Scientist: What is the starting design, and how does it sit on its target?
The target, SH3 domain-binding glutamic acid-rich-like protein 1 from Percomorphaceae, or a domain of it: MVIKVYIASSSGSTSIKKQQQDVMGFLAANKIEFEECDIAANEANRKWMRENVPEESRPATGNPLPPQIFNESKYCGEAEALAKKEQQ
The starting nanobody: QVKLEESGGGLVQAGGSLRLSCAASGSTSLIYSMGWFRQAPGKEREFVADINFISGRTYYADSVKGRFTIYRDNYKNTVYLQMNSLKPEDTAVYYCNAKSFAERGAYWGQGTQVTVSS

Predicted complex (target, then binder):
């Protein structure tokens, strides 16, 4: 099992920075090994992330944003619980 | 794998309170959120509340906001649902739910009955 977390090392968004810190902190605290995949400096990582988020998890407009979490090639979802539809 | 065990359900008069518990066992270190759904007879299962272990944020259905509180024991793999100001409309089987990095789907408990009488 290889957990990969796609992140943007140079994001200007405070919300994205916090979510990324929360994900990596959670994984470290639970002793879960993971690979950090930077999309800011690595176009291959950016392209892969954008292509591999499932259709139902994509934003209505634009590209999926970091952080994104995969277990090997299987999508695990965003750092936040995106139960927006379930919450109304 | 992960097993979820709910407890704390029962019969209560309208206006009363109950606290549900959901204990997770097995491969729990990969669980990143836990929550509650409910299903009344003849209705579809509906979302009640969720807590994200990564961010610590909580989420509630509009029908329970201000009455129900979800929280986690940081030292146990247990999530609680404090249900206050209960109404007959809250009568349902309440199911615990957990999401894990190990698998895309969710784990479900067997459910606990909550019955609110007028």
């Amino acid at each position: 099992m290889v957990i990969k977390v796609y992140i943007a090392s140079s994001s200007g968004s405070t919300s994205i920075k916090k979510q990324q810190q929360d994900v990596m902190g959670f994984l470290a605290a639970n002793k879960i090994e993971f690979e950090e995949c930077d999309i800011a400096a690595n176009e291959a990582n950016r392209k892969w992330m954008r292509e591999n988020v499932p259709e139902e998890s994509r934003p209505a407009t634009g590209n999926p944003l970091p952080p994104q979490i995969f277990n090997e090639s299987k999508y695990c979802g965003e750092a936040e619980a995106l139960a927006k539809k379930e919450q109304q | 794998q992960v097993k979820l065990e709910e407890s704390g359900g029962g019969l209560v008069q309208a206006g009363g309170s109950l606290r549900l518990s959901c204990a997770a066992s097995g491969s729990t270190s990969l669980i990143y959120s836990m929550g509650w759904f409910r299903q009344a007879p003849g209705k579809e299962r509906e979302f009640v509340a969720d807590i994200n272990f990564i961010s610590g944020r909580t989420y509630y259905a509009d029908s329970v906001k201000g009455r129900f509180t979800i929280y986690r024991d940081n030292y146990k793999n247990t999530v609680y649902l404090q249900m206050n100001s209960l109404k007959p409309e809250d009568t349902a089987v309440y199911y615990c739910n957990a999401k894990s990095f190990a698998e895309r789907g969710a784990y479900w408990g067997q459910g606990t009955q909550v019955t609110v009488s007028s």

Colleague: Every structure and change in binding here is computed, not measured. Numbering is sequential along each chain, with no antibody scheme. The binder's Y32 (CDR1), F53 and I54 (CDR2), and F101 (CDR3) gather around F26 on a target helix. Binder L30 rests against target M1 and I32. Hydrogen bonds link binder N52 to the target's A79 backbone, binder S55 and Y59 to target E80, and the F101 backbone to target N71.

Scientist: Suppose I say the binder substitution I54W would impair recognition. True?

Colleague: True, recognition is predicted to suffer. I54 fits among target D22, V23, F26 and A79, while the tryptophan candidate cannot be placed reliably. The indole is probably too bulky there.

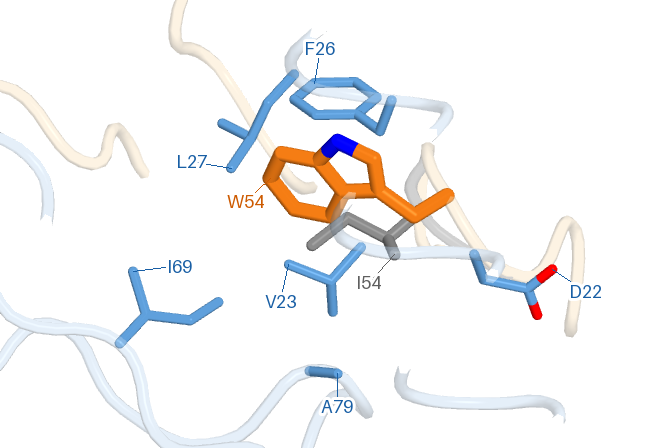
I54W laid onto the earlier pose near target D22, V23, F26 and A79, with the old side chain gray, the new one orange and target residues blue. In every panel, a dashed line is a polar contact in that particular model; only those that persist from model to model count as bonds in the text.

Scientist: How do F53N and A102L together change affinity?

Colleague: They are expected to lower it. F53 lies against target F26, and A102 grazes target N71. With both replaced, the pose is uncertain. Losing aromatic packing could be responsible, but so could crowding by leucine.

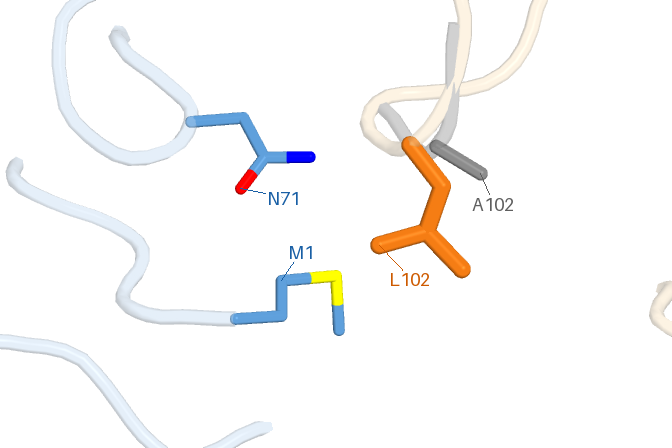
A102L laid onto the earlier pose beside target M1 and N71.

Scientist: What would you expect L30P with S55D to do to binding strength?

Colleague: I would expect them to weaken it. No dependable pose emerges. Proline may distort the loop that meets target M1 and I32, while aspartate puts a negative charge where serine hydrogen-bonds to acidic target E80. Either could matter.

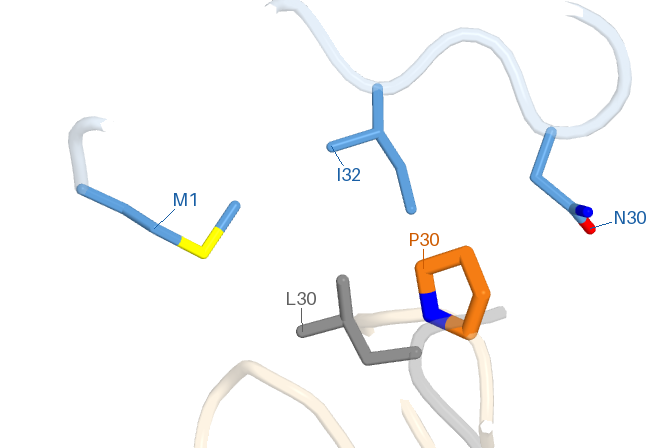
L30P with target M1, N30 and I32.

Scientist: Does Y59Q with A102T tend to improve or spoil binding?

Colleague: Neither, in the predictions. Q59 gives up the hydrogen bond to target E80, and T102 only brushes target M1 and N71, so that bond looks dispensable. The starting design remains the reference.

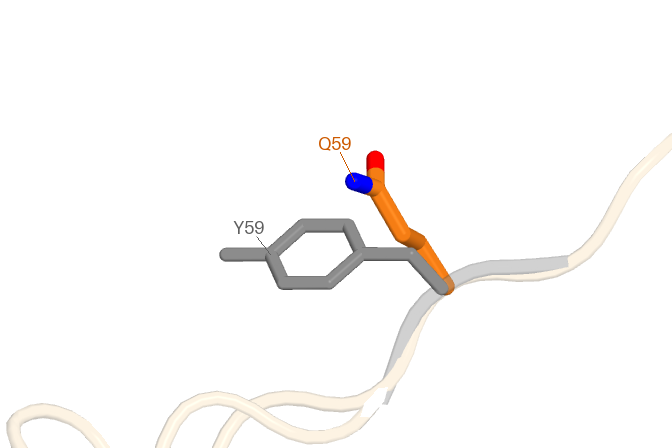
Y59Q, with the old binder laid onto the new pose and no target residue close enough to draw.

Scientist: For L30F, which way does binding move?

Colleague: There is no predicted shift, so it is not kept. Phenylalanine covers target M1 and I32 as leucine does, and binder R57 gains contact with target E80. The patch seems to accept either hydrophobic shape.

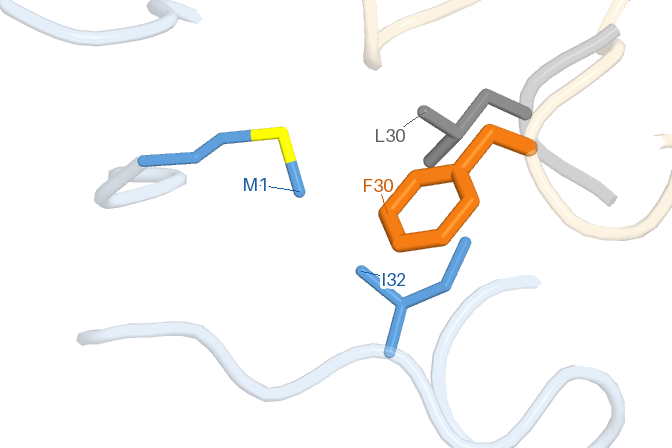
L30F with target M1 and I32.

Scientist: Does D50E give stronger binding than the reference?

Colleague: No, predicted binding about matches it, and D50 stays. This CDR2 aspartate has no lasting target contact. The longer glutamate reaches target A83 and hydrogen-bonds to its backbone, perhaps gaining only enough to pay for shedding water.

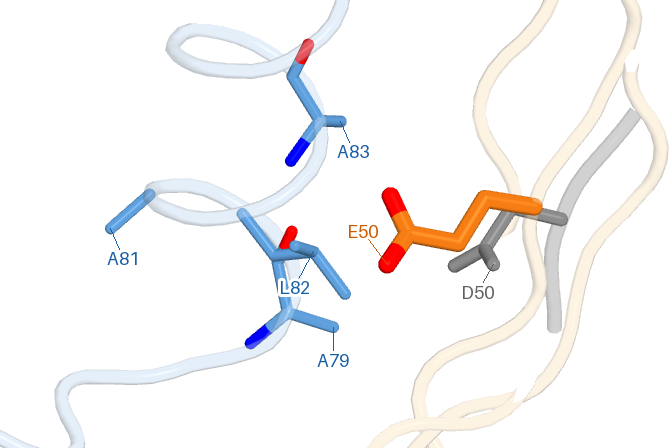
D50E with target A79, L82 and A83.

Scientist: Y32G with I54T would impair recognition. Is that true?

Colleague: True, as modelled, and the binder's placement becomes unreliable. Glycine removes a ring from target F26, and threonine brings a smaller, polar side chain to the site by target V23 and F26. Both plausibly erode the hydrophobic cluster.

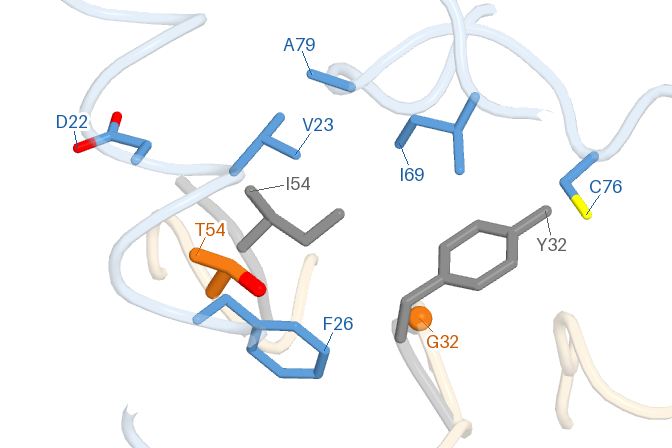
I54T and Y32G laid onto the earlier pose near target D22, V23, F26 and C76.

Scientist: How does N52V change affinity?

Colleague: It probably lowers it, by the prediction, which settles on no trustworthy pose. Valine's side chain cannot make asparagine's hydrogen bond to the target's A79 backbone, and its branched shape may also suit this loop poorly.

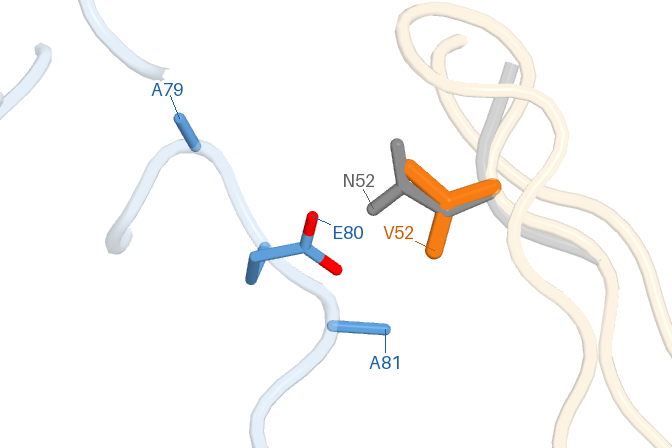
N52V laid onto the earlier pose beside target A79, E80 and A81.

Scientist: What should L30Y with R104P do to binding, if anything?

Colleague: They are predicted to strengthen it, and this candidate becomes the reference. Y30 keeps the packing on target M1 and I32. In CDR3, P104 skims target K74, whereas arginine has no stable partner. Binder E103 gains a salt bridge to that lysine, and binder A102 meets target M1. Proline may steady the loop, though the pairing leaves the credit open.

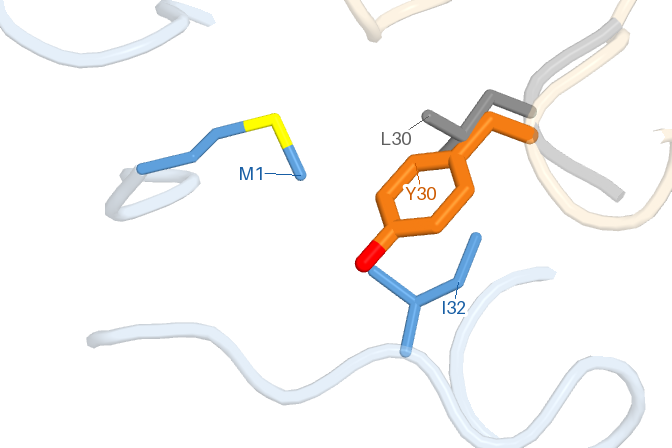
L30Y with target M1 and I32.

Scientist: Does Y59M tend to help or hurt binding?

Colleague: It seems to do neither in the model, so Y59 stays. Methionine loses the hydrogen bond to target E80 and the packing on target A83, and binder F47 leaves target Q87. Again, position 59 appears to contribute little.

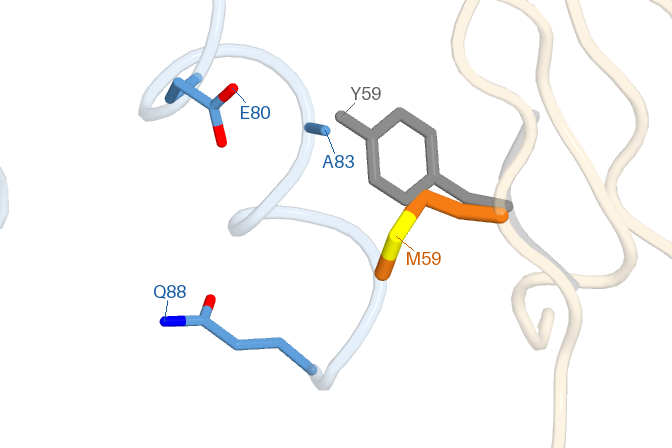
Y59M with target E80, A83 and Q88.

Scientist: For S55Y with F101L, what is the direction of any change?

Colleague: Upward: predicted binding improves, and both are carried forward. Y55 trades serine's bond to target E80 for packing on target Q19, D22, V23 and E78, plus a hydrogen bond to E78. L101 retains target C76 and the backbone bond to target N71, but releases target F26, L27 and I69. Other contacts rearrange, and binder N52's hydrogen bond and E103's salt bridge disappear. Tyrosine's broad cover of the helix may outweigh these losses, but neither substitution is isolated here.

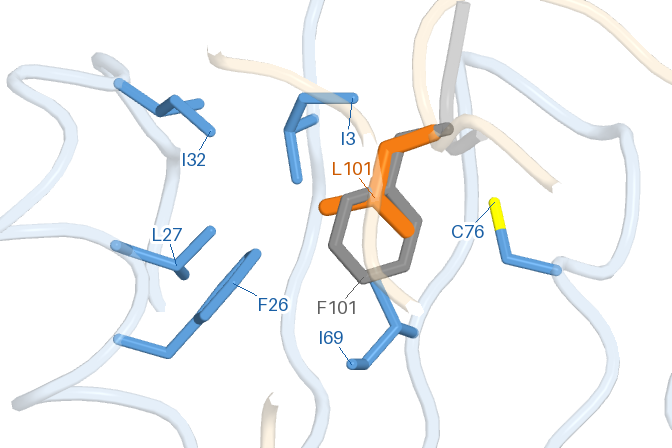
F101L with target F26, L27, I69 and C76.

Scientist: Does D50S with N52V bind more strongly than that reference?

Colleague: No, computed binding weakens greatly. Both positions leave target A79: S50 only grazes target E86, and V52 sits against target A83. New contacts elsewhere, such as binder Y32 on target L82, do not compensate. Valine is suspect from its earlier result, though serine may add to the damage.

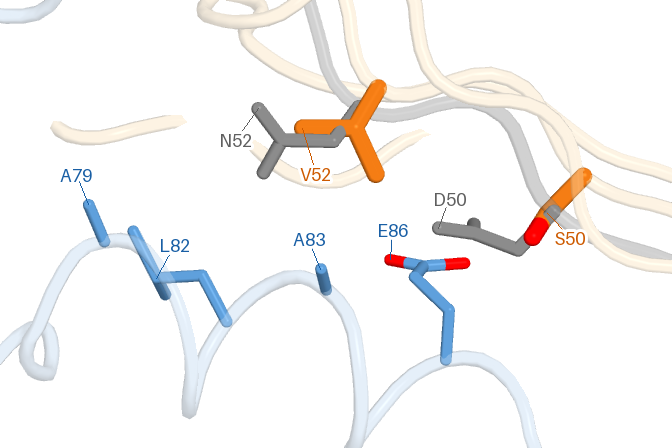
N52V and D50S with target A79, L82, A83 and E86.

Scientist: S29W with Y32L would impair recognition. True?

Colleague: True, according to the prediction. W29, like serine, only skirts target F26, N30 and I32. L32 still meets target F26 but lacks tyrosine's hydrogen bond to the target's G77 backbone, and binder F53 slips off F26. Those losses are a plausible cause.

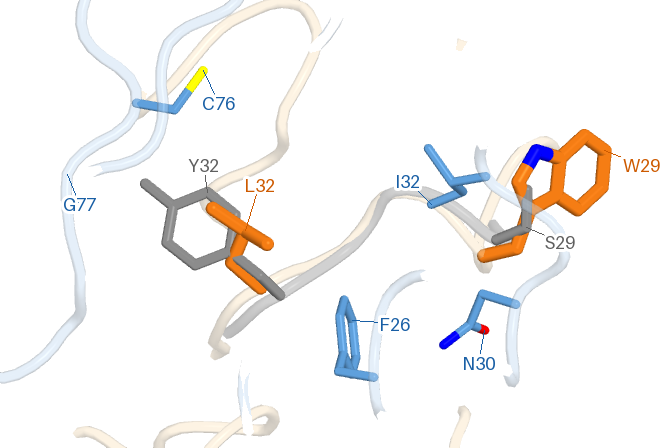
Y32L and S29W with target F26, N30, I32 and G77.

Scientist: How does A106S affect affinity?

Colleague: It is predicted to raise it, so S106 joins the reference. Neither side chain at this CDR3 position holds a target contact. Elsewhere, hydrogen bonds from binder Y59 to target E80 and binder A102 to target N71 vanish, as does binder P104's packing on target K74. The contacts do not explain the gain.

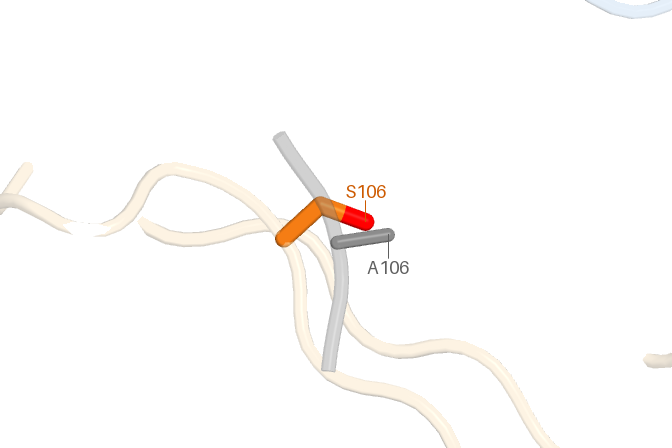
A106S, with no target residue close enough to draw.

Scientist: What would you expect from Y55N?

Colleague: I would expect much weaker binding. Tyrosine lies across target Q19, D22 and V23, whereas asparagine hardly reaches D22. The pose shifts, and although binder N52 regains its bond to the target's A79 backbone, the ring's packing appears far more valuable.

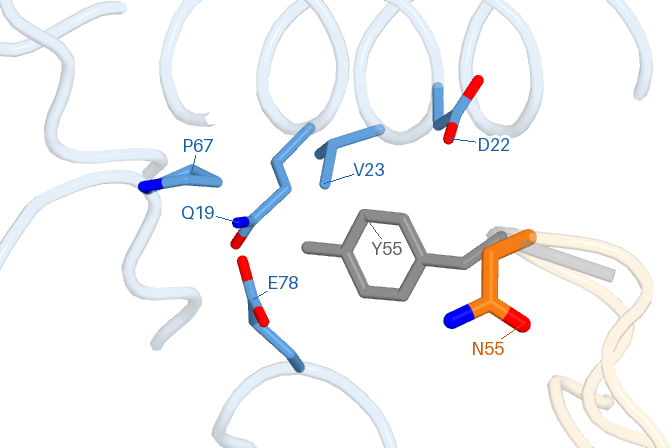
Y55N with target Q19, D22, V23 and E78.

Scientist: And does Y55D tend to improve or spoil binding?

Colleague: It tends to spoil it, as modelled. Aspartate keeps only target D22, and new salt bridges from binder K99 and E103 to target E86 and K74 do not rescue it. Since neutral asparagine also loses, the missing ring is a likelier explanation than charge alone.

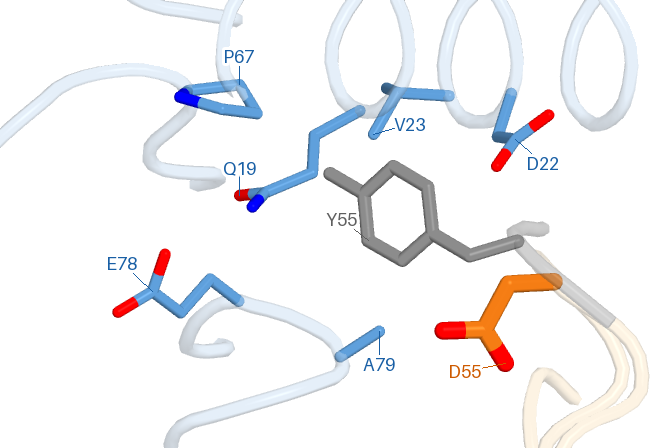
Y55D with target Q19, D22, V23 and E78.

Scientist: For Y59H with L101F, which way does binding go?

Colleague: Downward: predicted binding deteriorates. H59 stays against target E80 but loses the hydrogen bond that Y59 now makes to target E78. F101 adds packing on target I3, F26, L27, I32 and I69. More contact need not mean a better fit, though which substitution costs more is unresolved.

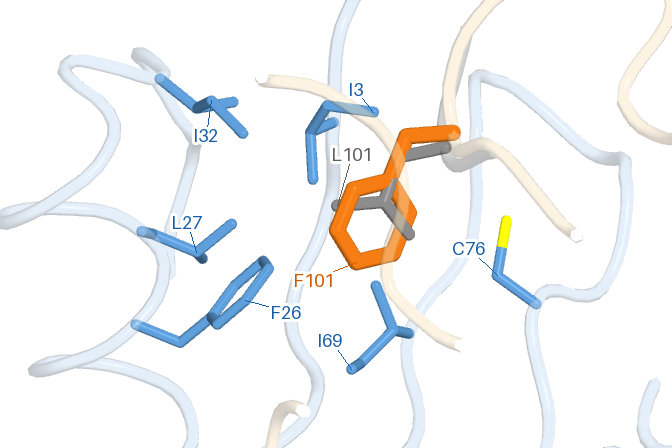
L101F with target I3, F26, L27, I32, I69 and C76.

Scientist: Does Y32W with K99L bring stronger binding than the reference?

Colleague: No, modelled binding weakens. W32 lies against target F26, G77 and E78 but loses target C76 and the bond to the G77 backbone. In CDR3, L99 reaches target L82, while lysine has no consistent contact.

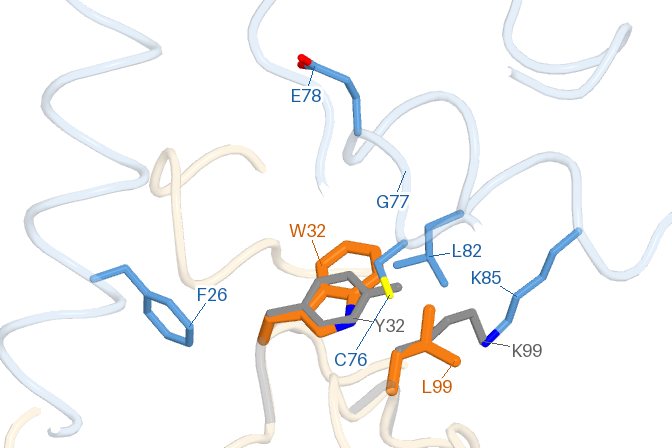
Y32W and K99L with target F26, G77, E78 and L82.

Scientist: Then K99L alone would impair recognition. True?

Colleague: Not true; recognition is predicted to improve, and L99 is kept. Leucine settles against target E78, A79 and L82, apparently using nonpolar surface that lysine leaves bare. Binder Y32 adds packing on target G77, and the binder's framework gains contacts, F37 with target A79 and R45 with target Q87. This points to Y32W as the liability in the previous candidate.

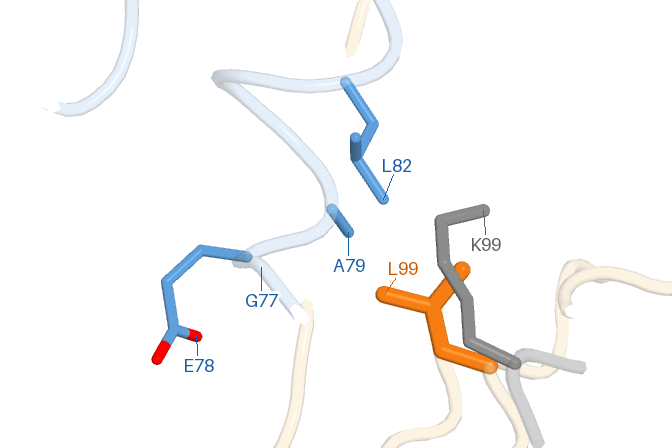
K99L with target G77, E78, A79 and L82.

Scientist: Which design is best overall?

Colleague: That last candidate, carrying L30Y, S55Y, K99L, F101L, R104P and A106S. Its predicted binding is far better than the starting design's, and its interface is modelled with confidence.
Its sequence: QVKLEESGGGLVQAGGSLRLSCAASGSTSYIYSMGWFRQAPGKEREFVADINFIYGRTYYADSVKGRFTIYRDNYKNTVYLQMNSLKPEDTAVYYCNALSLAEPGSYWGQGTQVTVSS

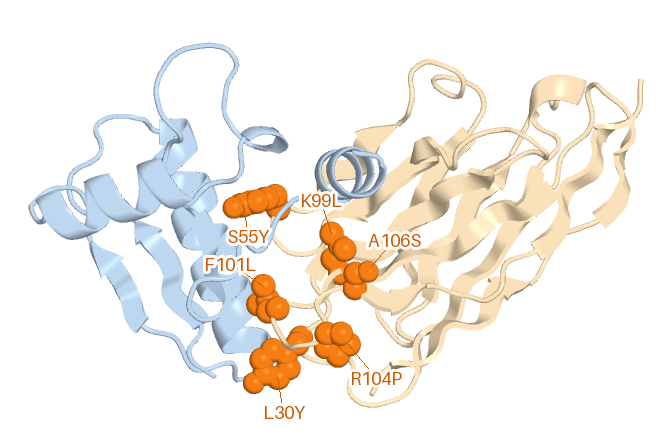
The whole final complex, with the target pale blue, the binder pale orange and side chains that differ from the start as orange spheres.

Scientist: So what does this target want from a binder?

Colleague: The predictions favor hydrophobic and aromatic cover for the target helix from Q19 to F26. That means binder F53, a medium-sized nonpolar I54, a tyrosine ring at 55, and Y32, which also hydrogen-bonds to the target's G77 backbone. They favor leucine at binder 99 against target A79 and L82. Binder Y30 over target M1 and I32, L101 by target N71 and C76, and P104 beside E103's salt bridge to target K74 are supported only as parts of pairs, while S106 helps for no visible reason.

They argue against tryptophan at binder 54 or 32, small polar replacements for Y55, and valine at 52. Candidates that strip the ring from binder 32 or 53 also fare worse, though always with a second substitution. Binder 59 is more forgiving. Overall, the predictions favor well-fitted packing over sheer bulk or extra polar contacts.